Client: The target is an IrrE N-terminal-like domain-containing protein from Acidobacteriota, possibly just one domain of it: MFSDPLVTKLADFVRSVGIGVEACSIDWKSRFPGLDIRQGAVLVDESRLLHPGNILHEAGHIAVHDPVRRCEPKFSPTKGEEMSALAWSYAAAMHLGLGAELVFYPGSFTGWATALVENFVEGRYLGVPLLQRYGMAVEPRLAAERGVQPFPHMLRWVR

The starting design is an 85-residue minibinder: MSLRERFEKALDEDNEKQQFKAMADLFYLFLAKNPLFEDDPDDDDIPPDEEEFFDLLYAVLKGSSDEEARRAFAELAERLLEALE

The predicted pose of the binder on its target:
């Protein structure tokens, strides 16, 4: 249970696509302040959570990860999965009617967050190719040829 | 102005937004001309030449130092330009 309506909204969405979200205390060094991944679920310590949009980023990692390995105790995403999780988190923010700055917040991505927002808003979706390879989304130019709605619409939320 | 000339002009400017946009434009044109990133739910492996582009993009966005990120950006752009020529 979360007190912040935004955190609740993000957690509810992540659960709706089939990914577990667990409220707990995180007193170890985790992937982000107040966030970790364990056995295919997002762990959230709301009291330490600095950037709620990272809930979507962590969910994106689970969503694009090799389904055979998704629930392994140690979570080790590939570099391509990192880029795909970036695009996934944007699609989730758009689906929820939230801004791109939720997931590309100031100071993130080695200072490129503003450039990412501008490129995604203008339709330059750098992380989409792996999502497309996994059948999760289709970039705009191919979507028309295939008769489907283009990214940021997701054909599937989980690989 | 050619894609290479536009990109080289962007590299000479101290404007990271324009540089990133120029690189993103190259990447998107590459995708439009190369069917390398087709959906294939039965094949999880990323071909090595496609993986290389993601490795470089990762280094740009998540590199451990400014020097690594800057080198990766230049290398990614050059590989995209070569693929488009």
């Amino acid at each position: 249970m979360f007190s912040d309506p935004l955190v609740t909204k993000l957690a509810d969405f992540v659960r709706s696509v089939g990914i577990g979200v667990e409220a707990c205390s995180i007193d170890w060094k985790s992937r982000f302040p107040g966030l970790d991944i364990r056995q295919g679920a997002v762990l959230v310590d709301e009291s330490r959570l600095l950037h709620p949009g990272n809930i979507l980023h962590e969910a994106g990692h689970i969503a694009v990860h090799d389904p055979v390995r998704r629930c392994e105790p140690k979570f080790s995403p590939t570099k391509g999965e990192e880029m795909s999780a970036l695009a996934w988190s944007y699609a989730a923010a758009m689906h929820l009617g939230l801004g791109a700055e939720l997931v590309f917040y100031p100071g993130s991505f080695t200072g490129w967050a503003t450039a990412l927002v501008e490129n995604f808003v203008e339709g330059r979706y750098l992380g989409v190719p792996l999502l497309q390879r996994y059948g999760m989304a289709v970039e705009p130019r191919l979507a028309a040829e295939r008769g489907v709605q283009p990214f940021p619409h997701m054909l599937r939320w989980v690989r | 102005m050619s894609l290479r000339e536009r990109f080289e002009k962007a590299l000479d400017e101290d404007n990271e937004k324009q540089q990133f946009k120029a690189m993103a434009d190259l990447f998107y044109l590459f995708l439009a001309k190369n069917p390398l990133f087709e959906d294939d739910p039965d094949d999880d492996d990323i071909p090595p030449d496609e993986e290389e582009f993601f490795d470089l993009l990762y280094a740009v966005l998540k590199g451990s130092s400014d020097e690594e990120a800057r080198r990766a950006f230049a290398e990614l752009a050059e590989r995209l330009l070569e693929a488009l020529e």

Where do they meet?

Consultant: The binder's second and third helices cover a hydrophobic target patch that includes Met83, Trp112 and Leu126. The acidic loop between those helices reaches target Arg133 and Arg159. All structures and outcomes here are computed, not measured.

Client: Binder Pro41, in that loop, only grazes target Arg133. What does Pro41 to Tyr do?

Consultant: It is predicted to be tolerated. Tyrosine packs against Arg133 without a clear benefit, so the starting design remains the running best.

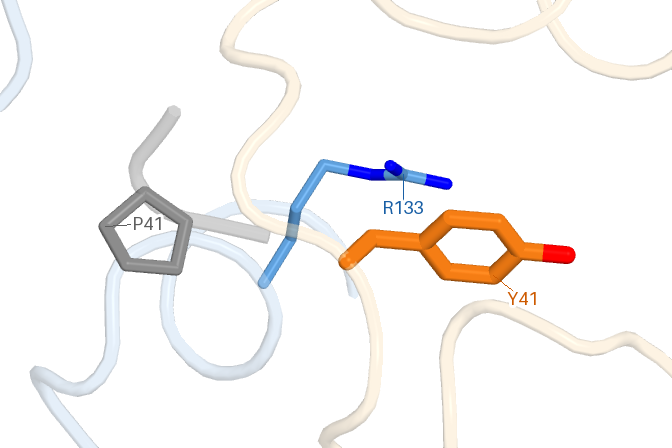
Pro41 to Tyr near target Arg133, with the old binder overlaid on the new pose, the old side chain gray, the new orange and target residues blue. In every panel, a dashed line is a polar contact in that particular model; a bond that most other predictions lack is treated as absent in the text.

Client: What about Asp45 to Asn? Its backbone hydrogen-bonds to target Arg133.

Consultant: The predicted effect is neutral, and Asp45 stays. The bond survives, presumably because it needs no side-chain charge.

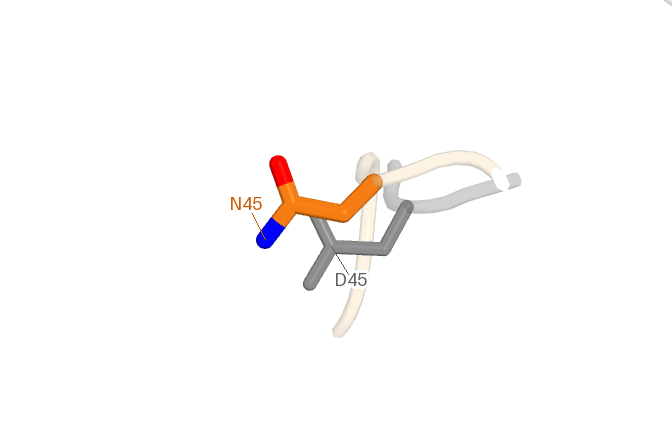
Asp45 to Asn, with no target residue close enough to draw.

Client: Binder Val60 rests on target Trp112 and makes backbone hydrogen bonds to it and Thr110. And Val60 to Ile?

Consultant: Predicted binding is about unchanged, so valine remains. Isoleucine loses the bond to Trp112 but keeps the packing and the Thr110 bond, which may suffice.

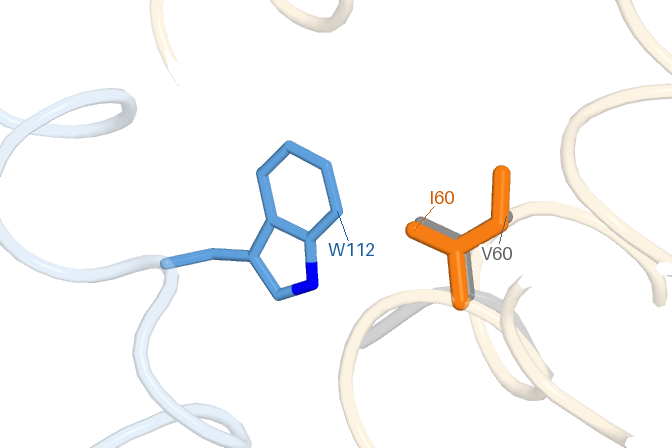
Val60 to Ile beside target Trp112.

Client: How does Phe37 to Tyr fare, where the ring lies against target Pro129?

Consultant: It is predicted to be tolerated, but is not kept. Tyrosine retains that contact and adds a backbone hydrogen bond to target Gln132, perhaps offset by packing lost elsewhere.

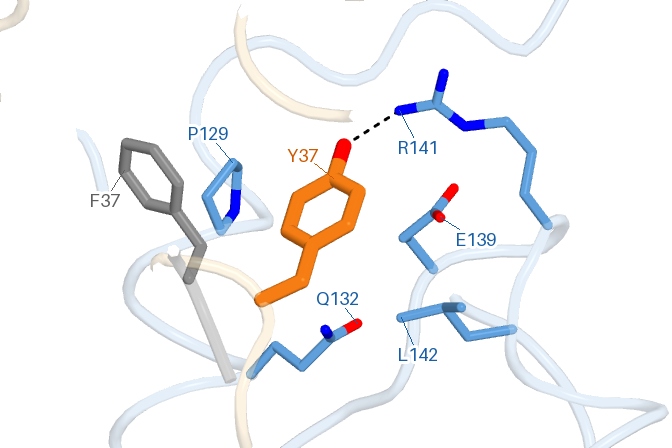
Phe37 to Tyr near target Pro129, Gln132 and Arg141.

Client: Binder Lys62 touches target Phe109 and forms a salt bridge with Glu82. What about Lys62 to Tyr?

Consultant: No real change is predicted, so lysine stays. Tyrosine hydrogen-bonds to Glu82 and adds contact with target Met83, possibly compensating for the salt bridge.

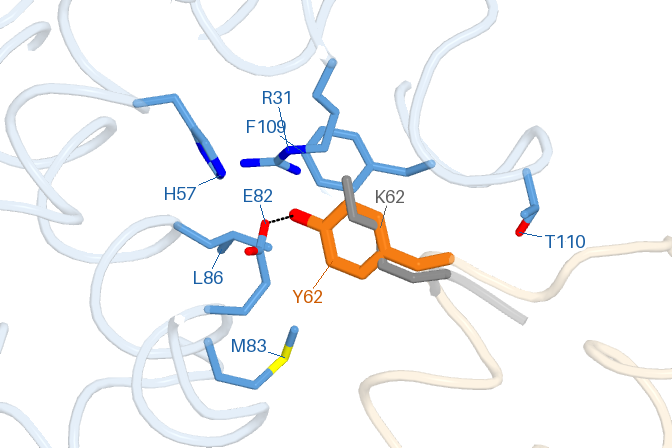
Lys62 to Tyr among target Glu82, Met83 and Phe109.

Client: Take Leu31 to Lys with Leu36 to Tyr. Leu31 sits against target Pro129, while Leu36 brushes target Arg133.

Consultant: Their predicted effect is neutral, and neither is kept. Lys31 retains the packing and pairs with target Glu139, but repulsion from target Arg141 may cancel the gain. Tyr36 finds no lasting contact.

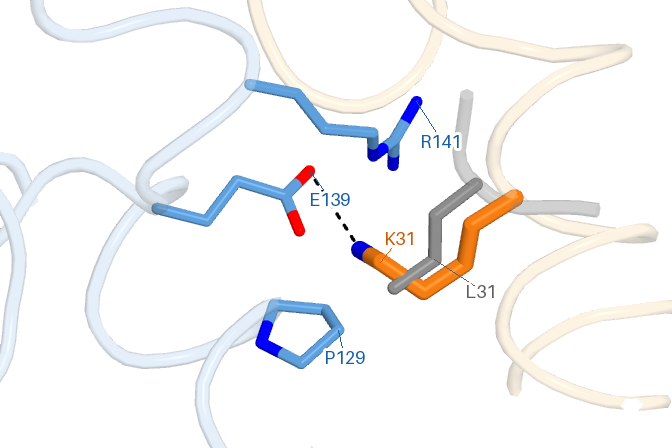
Leu31 to Lys near target Pro129, Glu139 and Arg141.

Client: Binder Phe54, in the third helix, contacts target Gly80, Met83, Pro129 and Leu130. What does Phe54 to Ile do?

Consultant: It is predicted to stabilize the complex, and this design becomes the running best. Isoleucine touches target Lys79 and Leu130. Elsewhere, binder Tyr28 gains a hydrogen bond to target Tyr125 and binder Arg70 reaches target Trp112, though other contacts go. A smaller hydrophobic side chain may let the helices settle differently.

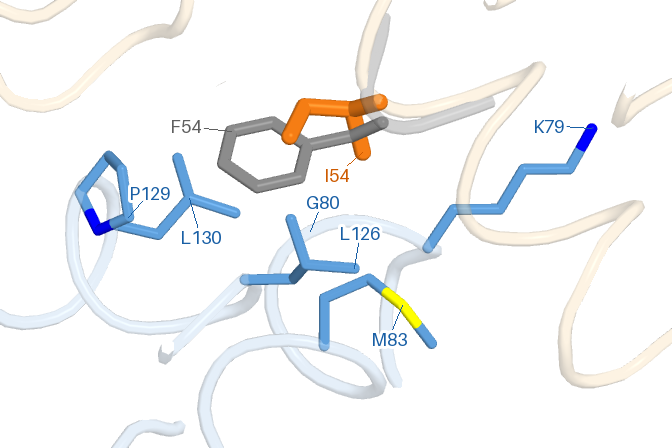
Phe54 to Ile among target Lys79, Met83, Pro129 and Leu130.

Client: And Phe20 to Lys with Asp44 to Glu? Phe20 nestles among target Trp112, Ala115, Leu116, Asn119 and Leu126; Asp44 pairs with target Arg159.

Consultant: The predicted effect is negative, so both are dropped. No reliable binding arrangement emerges. Putting a charge into a hydrophobic patch is the likelier cause, but the mutations are not separated.

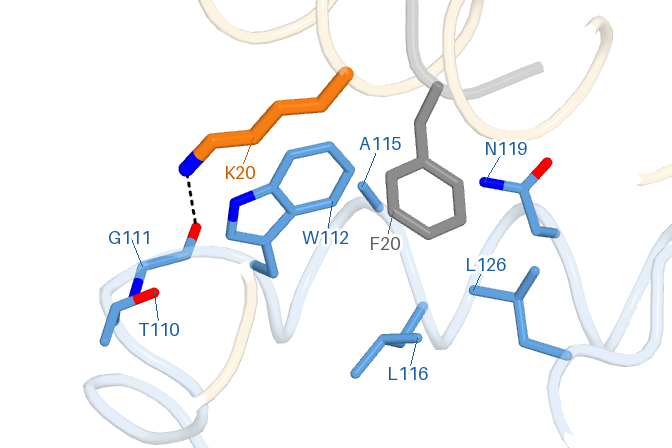
Phe20 to Lys among target Trp112, Ala115, Leu116 and Leu126.

Client: What about Ala24 to Thr with Glu50 to Arg? Ala24 touches target Arg124, and Glu50 forms a salt bridge with target Arg133.

Consultant: The pair is predicted to be advantageous, and both join the running best. Thr24 hydrogen-bonds to target Asn119 and packs against Leu126, a setting that seems suited to its hydroxyl and methyl groups. Arg50 has no persistent target contact, while the backbones of binder Asp40 and Asp43 now bond to Arg133. Either mutation could be responsible.

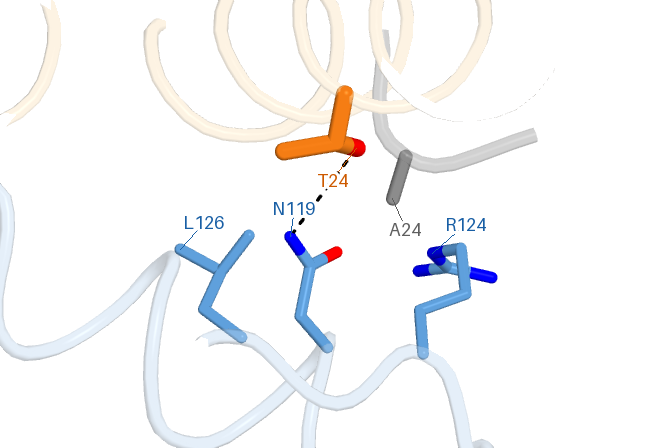
Ala24 to Thr near target Asn119, Arg124 and Leu126.

Client: Binder Pro35, in the loop, makes no consistent target contact. How does Pro35 to Leu fare?

Consultant: It is predicted to be highly damaging, so proline stays. Leucine only skims target Leu130 and Arg133. The contacts do not readily explain the loss; proline's rigidity may help shape the loop.

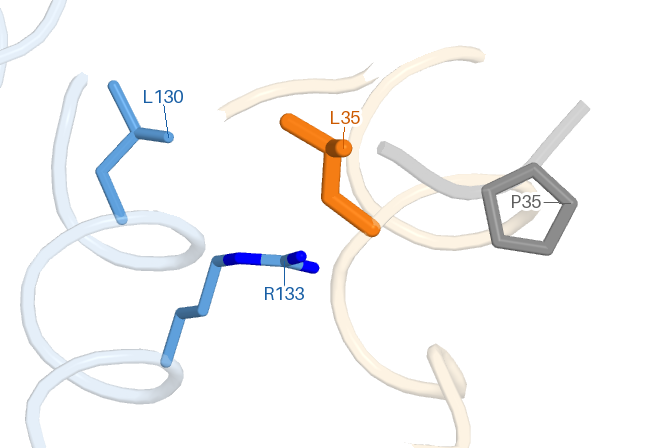
Pro35 to Leu near target Leu130 and Arg133.

Client: Consider Thr24 to Asp with Lys62 to Arg. Thr24 meets target Asn119 and Leu126, and Lys62 meets target Glu82 and Phe109.

Consultant: Together they are predicted to destabilize the complex, and neither is kept. Asp24 trades threonine's contacts for a salt bridge with target Arg124. Arg62 keeps lysine's contacts and adds a hydrogen bond to target His57. That points toward position 24, without proving it.

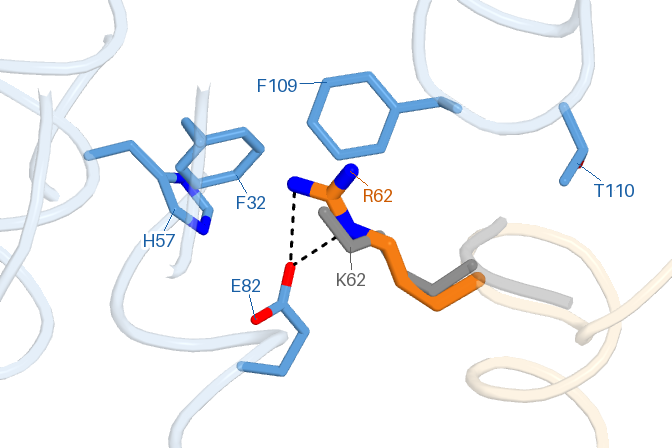
Lys62 to Arg near target His57, Glu82 and Phe109.

Client: Binder Tyr28, in the second helix, hydrogen-bonds to the backbone of target Tyr125. What about Tyr28 to Asn?

Consultant: The predicted effect is strongly positive, making this the running best. Asparagine keeps that bond, while binder Lys17 and Lys21 gain salt bridges to target Glu118 and Glu122, respectively. Bonding through a shorter side chain may let the helix sit more favorably.

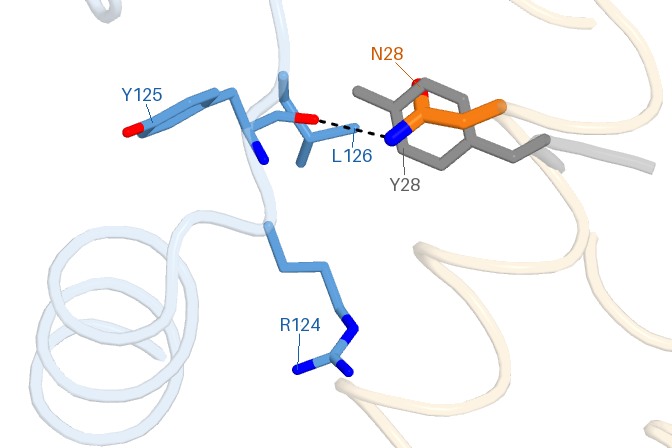
Tyr28 to Asn beside target Arg124, Tyr125 and Leu126.

Client: And Lys21 to Ala with Asp43 to Glu? Lys21 pairs with target Glu122 but lies against the like-charged Arg124; Asp43's backbone bonds to target Arg133.

Consultant: This design is predicted to destabilize the complex greatly and is discarded. The binder sits differently, with Ala21 touching Arg124 and Glu43 just brushing target Arg69. Losing the salt bridge, disturbing the loop or both could explain it.

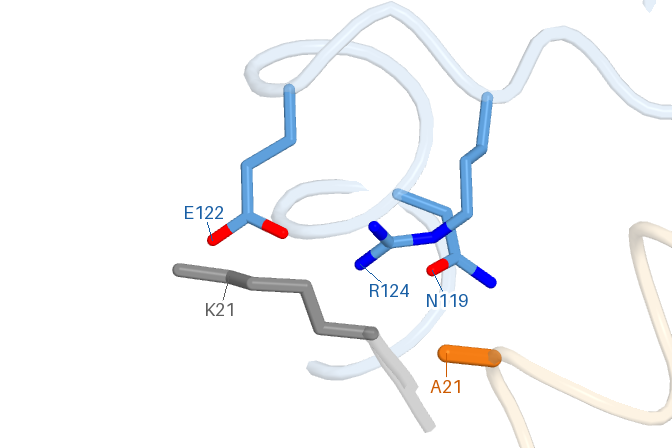
Lys21 to Ala near target Asn119, Glu122 and Arg124.

Client: Binder Leu29 has no regular contact with the target. What does Leu29 to Asp do?

Consultant: Its predicted effect is strongly negative, so leucine stays. The binder cannot be placed with confidence. Leucine may support the binder's own fold, whereas aspartate is charged and suits helices poorly.

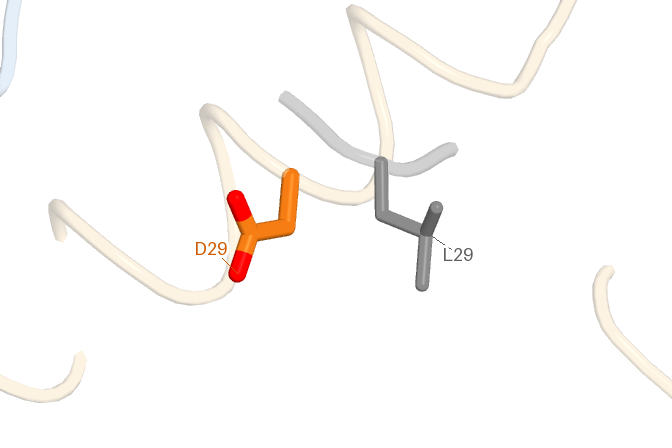
Leu29 to Asp overlaid on the earlier design's pose, with no target residue close enough to draw.

Client: How about Asp43 to Glu with Gly63 to Pro? Asp43 has its backbone bond to target Arg133, and Gly63 lightly touches target Thr110.

Consultant: The pair is predicted to be very damaging and is dropped. Glu43 keeps the bond and Pro63 packs against Thr110, although binder Asp25 loses its salt bridge to target Arg124. Proline may strain a turn that needs glycine's flexibility, but Glu43 appears in another poor design and could contribute.

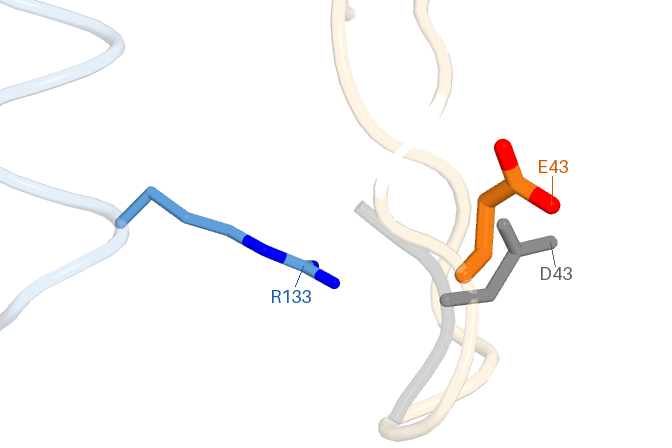
Asp43 to Glu beside target Arg133.

Client: What about Leu29 to Asp with Asp55 to Glu? Leu29 lacks a steady target partner, while Asp55 forms a salt bridge with target Lys79.

Consultant: A large destabilization is predicted, and neither is kept. There is no dependable pose to inspect. Asp29 alone gives a similar result, so this says little about Glu55.

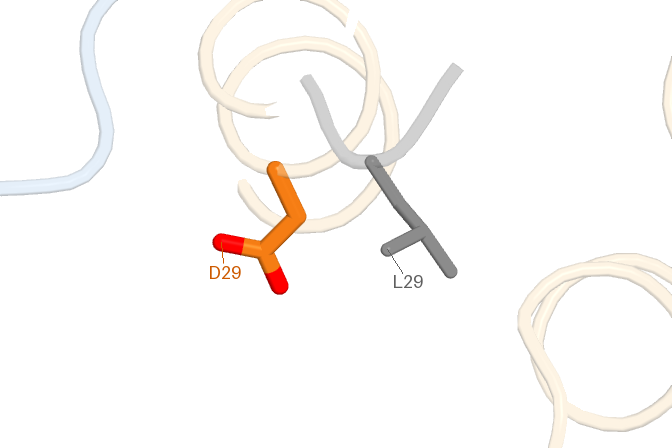
Leu29 to Asp in the double mutant, overlaid on the earlier design's pose, with no target residue close enough to draw.

Client: Which design comes out best overall?

Consultant: The one carrying Phe54 to Ile, Ala24 to Thr, Glu50 to Arg and Tyr28 to Asn. Its interface is confidently modelled, and it is predicted to bind far better than the start: MSLRERFEKALDEDNEKQQFKAMTDLFNLFLAKNPLFEDDPDDDDIPPDREEFIDLLYAVLKGSSDEEARRAFAELAERLLEALE

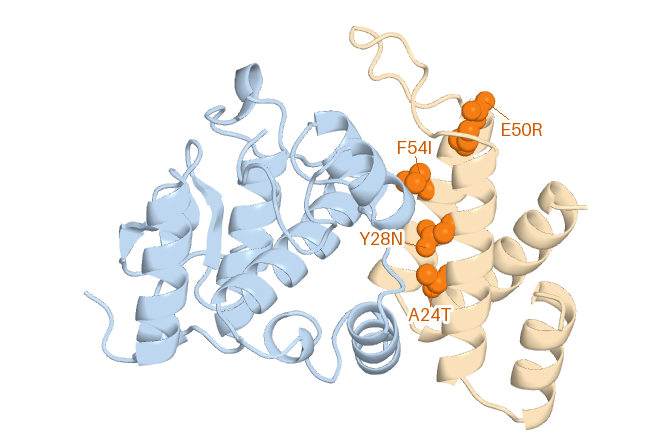
The final complex, with the target pale blue, the binder pale orange and the mutated side chains as orange spheres.

Client: What does this target want from a binder?

Consultant: The predictions favor a hydrophobic center, with binder Phe20, Val60 and Leu61 around target Trp112, and binder Leu57 against target Met83 and Leu126. Nearby, they favor compact side chains: isoleucine at binder position 54, asparagine at 28 to bond with the target backbone, and threonine at 24, though its gain comes together with Arg50.

Around the edge, the favored design pairs binder Lys17, Lys21 and Asp55 with target Glu118, Glu122 and Lys79, respectively. Its loop holds target Arg133 through backbone hydrogen bonds, while binder Asp44 pairs with target Arg133 and Arg159.

The predictions disfavor aspartate at binder position 29 and leucine at 35, although neither original residue steadily touches the target. Less certainly, since they come from paired mutations, they argue against Lys20, Ala21, Asp24, Glu43 and Pro63 in the binder. An added contact alone, as with tyrosine at 37, 41 or 62, need not improve predicted binding.